An arginine stands out at the rim of a largely hydrophobic site on coactosin-like protein, the target of this 77-residue, two-helix minibinder. All structures and binding effects described here are computed predictions, not measurements.

Target: MSGLELERDLISIMSDLIDMSVPMTPRKCVCPTTLDSKSIKSAYEDVRSDASQTQWAVFKYQDSKISCTARGQSFDKFRAQFRPDERSFGYLRMMTGDEMSRRLKFLLITWVGCEVGVIQRAKVSIDKALVKSVITNFALELQVESLDEVDLDLFQQKLMQCGGAYYGTGEKGI

Starting binder: QQERRRRLIERLRRLMRMVMREYRRFRDNIEQYIRENEEESDQYLQQLRQFQEAVLEEIRRLFDRVERYIRRVERQQ

The two are predicted to dock like this:
Amino acid sequence: MSGLELERDLISIMSDLIDMSVPMTPRKCVCPTTLDSKSIKSAYEDVRSDASQTQWAVFKYQDSKISCTARGQSFDKFRAQFRPDERSFGYLRMMTGDEMSRRLKFLLITWVGCEVGVIQRAKVSIDKALVKSVITNFALELQVESLDEVDLDLFQQKLMQCGGAYYGTGEKGI
Amino acid sequence: QQERRRRLIERLRRLMRMVMREYRRFRDNIEQYIRENEEESDQYLQQLRQFQEAVLEEIRRLFDRVERYIRRVERQQ
């Protein structure tokens, strides 16, 4: 990252902090996030259902409310949901493992686009907890910031790493 | 070009100090709000405390990048 880009980022966060230094009665500085819980739970159950063809759902902010904005089957369409200037959440159904031992796993994705500023990035850390109060079951959660990270092979690797790998008897030296 | 990089480093260091000053004001405002609004839900007040901490963590991440840049430039001199 260049020194001029770093200077720009410092000025941006300073400006945001100054704007929030006004007494906290203004709701703009710290607006509570709410959920469209019905839309989110409906999509969550749809992705989990063996009777449904839905493989993923995406949840986005409209103002301070998070709701399901898309669901589908194609991974390419899943990737297409994530924009550089947005925060989003994704819930994805995946089959993992080898040909003889395939396992169904669900992945919670937190997308934070590269153009998202420091304050909004900080807000995502809080809002994850709200989303997880409705999306309660998943094998792994990942925060991703570029489309290069929204990749099936990478997701498979991450899921295999957390799925039951044996490291030996607990000794560090073999 | 070396003089321009030196002036940029001085600006970066000054900006980091100014950001921390403004963060402390922001923190004080949140703490004051929490004291004056204990009647708010526990969930909302916890969100404010978590937000305060998350903002500091993101500032630290940015400062780490800035300090790495400064170290890199200063070692090449």

That arginine is the target's R121. Mutations are always in the binder, and each mutant is compared with the baseline, the best design so far.

## Position 51

Q: F51, on helix 2, contacts target M20, V30, I119, A122, K123 and I126. What does F51L do?

A: Predicted affinity increases, and this mutant becomes the baseline. Leucine keeps all those partners except M20, while binder F26 gains target I119. The smaller hydrophobic side chain may let its neighbours settle more comfortably.

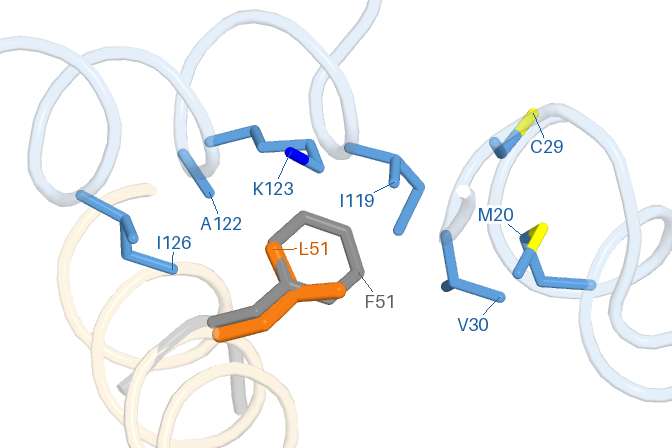
F51L, with the old side chain in gray, the new one in orange, and target residues including M20, V30 and I126 in blue. The close-ups each come from a single predicted structure, whose polar contacts are dashed; some don't hold up in repeat predictions, and the text doesn't count them.

## Positions 26 and 44

Q: F26 touches target L17, M20 and I119, while Y44 meets target P32 and hydrogen-bonds to the V30 backbone. How does F26Y+Y44H fare?

A: It scores below the baseline. Histidine preserves both contacts, but Y26 retains only L17, suggesting that a hydroxyl suits this nonpolar patch poorly. Neither mutation is tested alone.

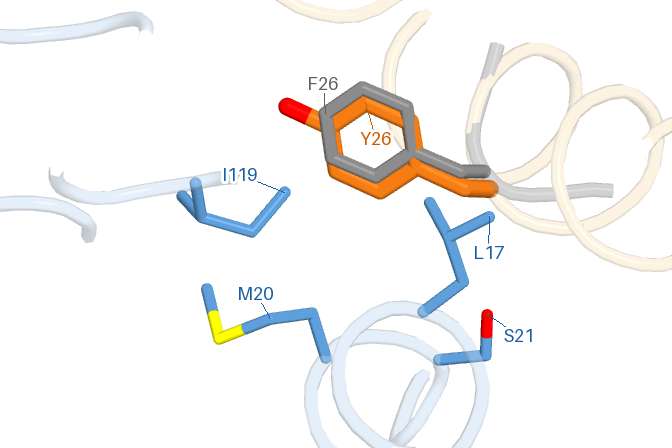
F26Y beside target L17, M20, S21 and I119.

## Position 55

Q: V55 rests against target I119 and A122. What follows from V55T?

A: Predicted affinity hardly moves, so valine stays. Threonine only grazes those residues and target L17 and V118. Its valine-like branched shape may make the added polarity tolerable.

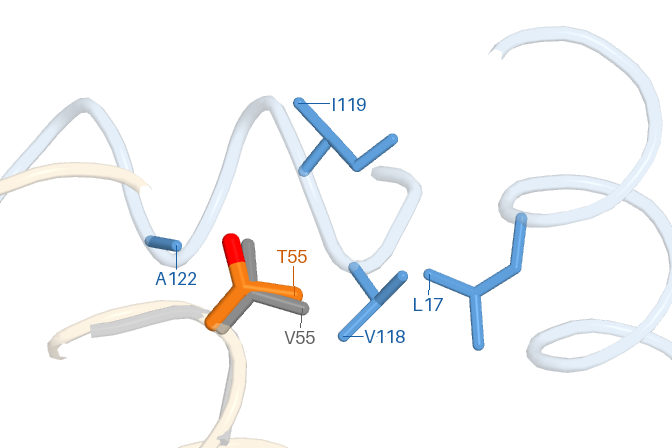
V55T with target L17, V118, I119 and A122.

## Positions 51 and 55

Q: L51 and V55 share target I119 and A122, with L51 also reaching V30, K123 and I126. What about L51A+V55E?

A: This mutant is expected to be a weaker binder. It docks differently, with A51 touching only I119 and E55 forming a salt bridge to target K28. Removing bulk while adding charge probably disfavors the original hydrophobic fit.

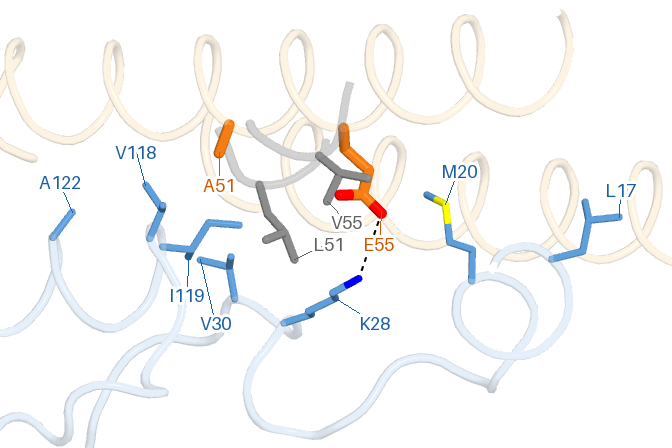
L51A+V55E with target residues including K28, V30, I119 and A122.

## Positions 33 and 55

Q: Y33 lies against target P26, and V55 against target I119 and A122. What is the effect of Y33W+V55N?

A: Predicted affinity decreases sharply. W33 keeps P26 and hydrogen-bonds to the target's M24 backbone, but N55 makes only glancing contacts. Binder F26 and L51 lose I119, and Y44 loses its hydrogen bond. Polar asparagine may unsettle the packing, though tryptophan could share the blame.

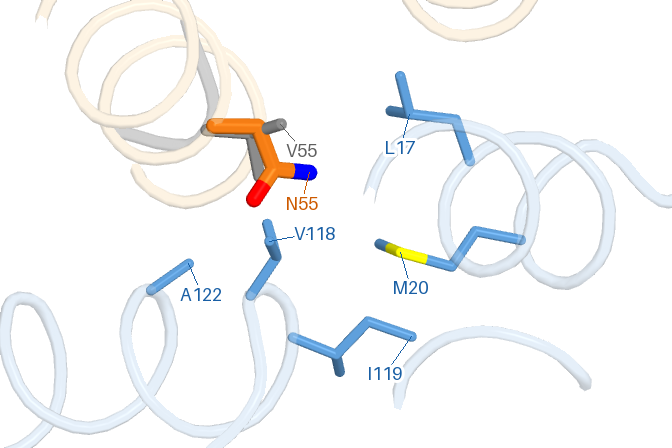
V55N among target L17, M20, V118, I119 and A122.

## Position 8

Q: Early in helix 1, L8 contacts target G3 and E7. Does L8R change anything?

A: The mutant scores level with the baseline and is not kept. Arginine retains G3 and forms a salt bridge with E7, perhaps gaining only enough to pay for shedding water.

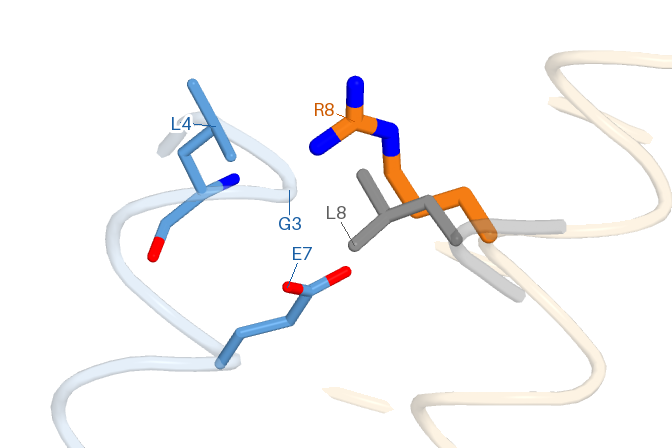
L8R near target G3, L4 and E7.

## Position 11

Q: R11 forms a salt bridge with target E7. How does R11K compare?

A: Predicted affinity is essentially unchanged, and arginine remains. Lysine lies along E7 and preserves the bridge, so either positive side chain seems adequate.

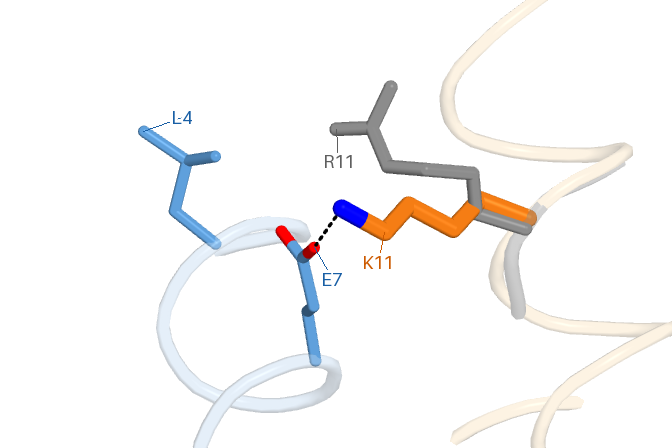
R11K beside target L4 and E7.

## Positions 22 and 47

Q: E22 touches target L17 and I18, while Q47 merely brushes target P32 and I126. What does E22A+Q47Y bring?

A: It outperforms the baseline in silico and replaces it. A22 keeps L17, Y47 settles against target V30, P32 and I126, and binder N29 gains a hydrogen bond to the target's V22 backbone. The ring plausibly bridges the target's loop and helix, although removing a charge beside hydrophobic residues may also help.

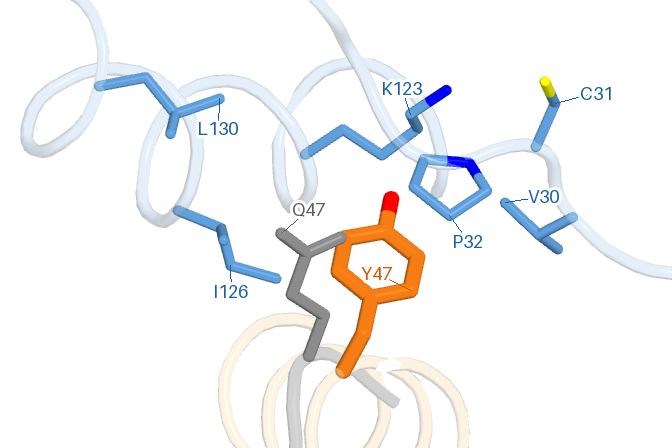
Q47Y with target residues including V30, P32 and I126.

## Position 58

Q: E58 contacts target V118 and A122 and forms a salt bridge with R121. What happens with E58K?

A: Predicted affinity decreases. Lysine finds a hydrogen bond to target S125, but the R121 bridge disappears, as does one between binder R61 and target E145. An acid probably complements the target's arginine better than another positive charge.

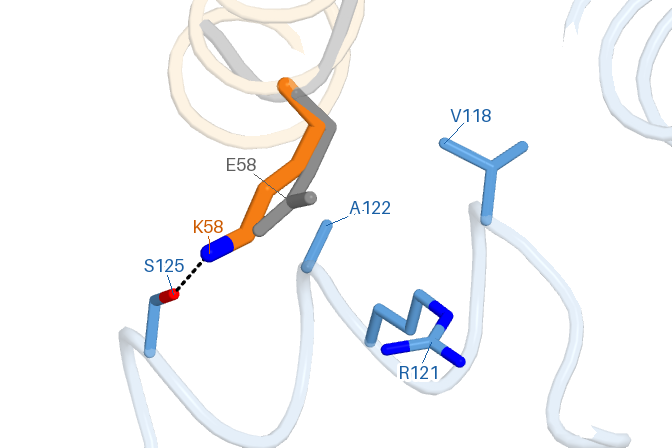
E58K with target V118, R121, A122 and S125.

## Positions 22 and 25

Q: A22 meets target L17, and R25 skims target S21. How does A22M+R25M do?

A: It performs about the same in silico, so the baseline stands. M22 adds target I18 and M25 rests on S21, while binder L51 loses target A122. Extra hydrophobic contact here appears to bring no net benefit.

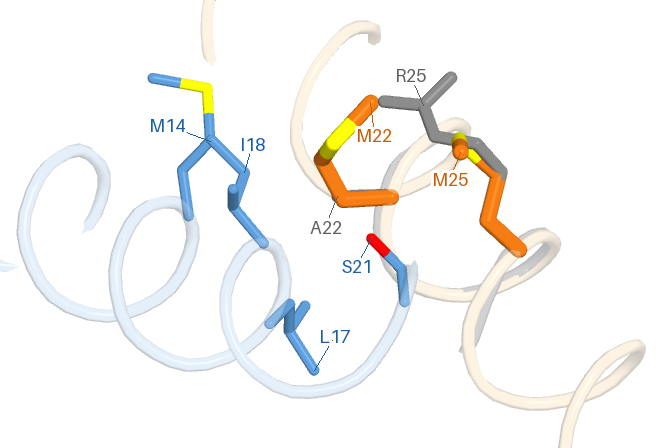
A22M+R25M alongside target M14, L17, I18 and S21.

## Positions 12 and 65

Q: L12 sits against target L6 and E7, while R65 lightly touches target M1, L6 and D9. What comes of L12M+R65Y?

A: Predicted affinity holds steady, and neither mutation is retained. M12 keeps leucine's partners and adds target L10, whereas Y65 only grazes L6. Methionine seems a reasonable substitute of similar bulk.

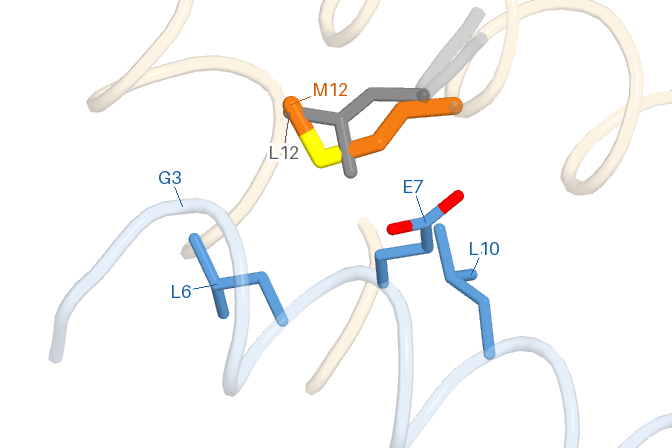
L12M with target G3, L6, E7 and L10.

## Positions 12 and 55

Q: L12 contacts target L6 and E7, and V55 now leans on target A122. What does L12V+V55A do?

A: The mutant is expected to be a much weaker binder. Only faint contacts remain, from V12 to target L10 and from A55 to target V118 and A122. The shorter side chains probably leave gaps, though their effects cannot be separated.

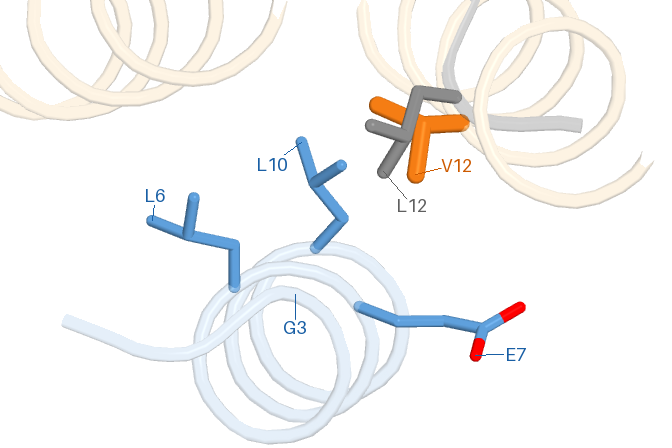
L12V with target G3, L6, E7 and L10.

## Position 43

Q: Q43, on helix 2, has no consistent partner on the target. Does Q43R matter?

A: It scores alongside the baseline and is set aside. Arginine finds no lasting contact either, which likely explains the indifference.

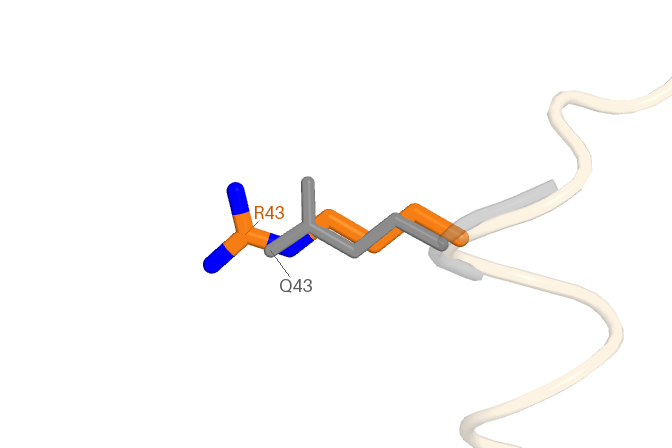
Q43R, with no target residue near enough to draw.

## Positions 44 and 47

Q: Y44 engages the target's V30 backbone and P32, while Y47 covers target V30, P32 and I126. How does Y44E+Y47M fare?

A: It underperforms in silico. E44 has no stable contact, M47 misses I126, and binder N29 loses its bond to target V22. A looser hold on the target's loop is a plausible cause, and either mutation may contribute.

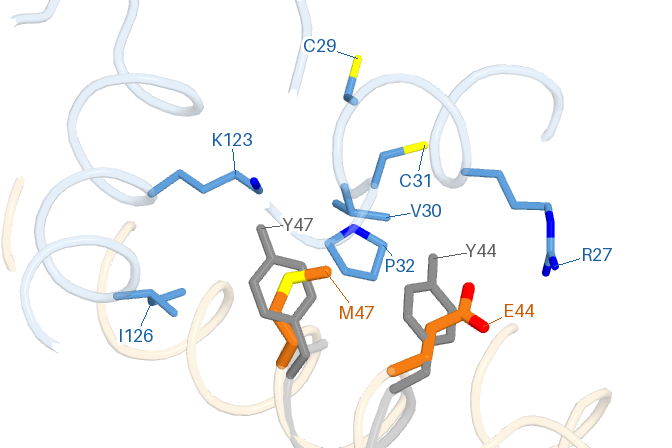
Y44E+Y47M with target residues including V30, P32 and I126.

## Positions 30 and 44

Q: I30 just reaches target M24, and Y44 holds the target's V30 backbone and P32. What about I30V+Y44R?

A: Predicted affinity is similar, leaving the baseline in place. Binder V30 meets M24 more fully, and R44 keeps P32 without the backbone hydrogen bond. That bond may be dispensable, or its loss may be offset by the other mutation.

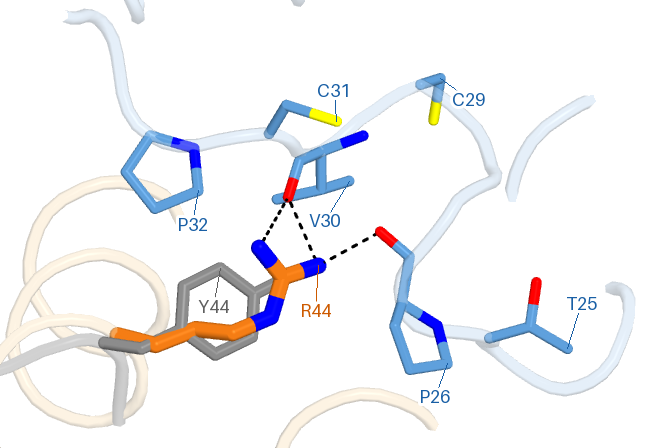
Y44R near target residues including C29, V30 and P32.

## Position 47

Q: Y47 spans target V30, P32 and I126. What is the effect of Y47N?

A: A weaker binder is expected. Asparagine only brushes I126, and binder N29 and Y33 lose their links to target V22 and M24, respectively. This single mutation supports a role for tyrosine's broad ring.

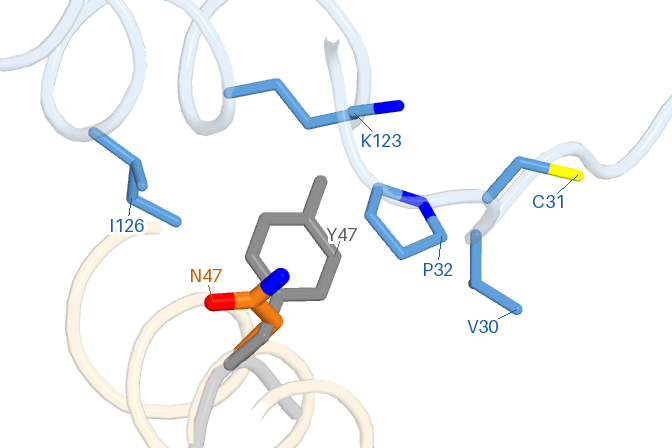
Y47N with target V30, C31, P32, K123 and I126.

## Position 69

Q: Late in helix 2, Y69 lies over target G3 and L6. What follows from Y69N?

A: The mutant scores below the baseline. Asparagine keeps L6 and hydrogen-bonds to the target's M1 backbone but gives up G3, and binder R61 loses its bridge to target E145. A flat ring probably covers the surface at glycine better than a small amide.

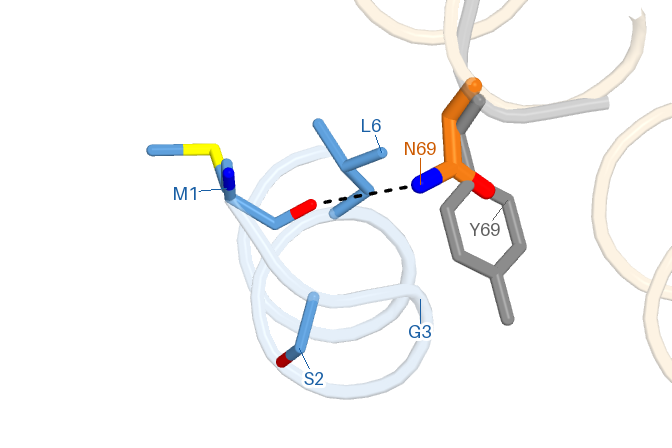
Y69N beside target M1, S2, G3 and L6.

## The resulting design

The best design carries E22A+Q47Y+F51L and scores far above the start, with a confidently predicted interface.

Final binder: QQERRRRLIERLRRLMRMVMRAYRRFRDNIEQYIRENEEESDQYLQYLRQLQEAVLEEIRRLFDRVERYIRRVERQQ

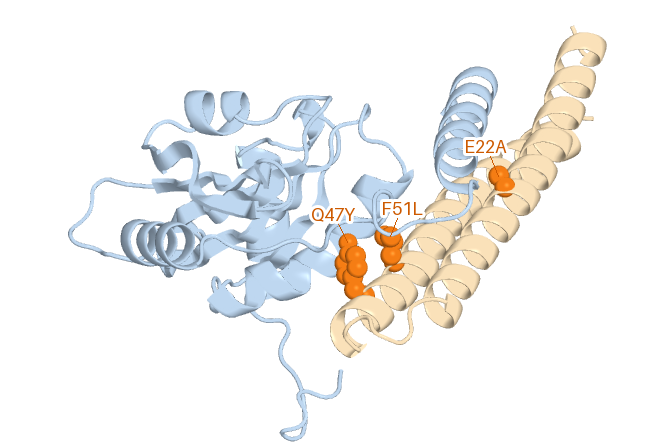
The final complex, with the target in pale blue, the binder in pale orange, and the side chains changed by E22A+Q47Y+F51L as orange spheres.

## What this target wants

The predictions favor a well-fitted hydrophobic face. On the binder, that means leucine over phenylalanine at 51, tyrosine at 47 and 69, and probably phenylalanine at 26. Paired mutations suggest leucine or methionine at 12 and a valine-like shape at 55, where threonine alone is tolerated. Alanine or methionine serves at 22. Binder L15, V19, L62 and V66 surround target L10, and binder N29 hydrogen-bonds to the target's backbone, though these positions are untested.

At the rim, the predictions favor glutamate at 58, opposite target R121, and accept arginine or lysine at 11, opposite target E7. They argue against reversing the charge at 58 or trading the rings at 47 and 69 for asparagine. Less certainly, they discourage valine at 12, glutamate at 44, alanine at 51, and alanine, asparagine or glutamate at 55.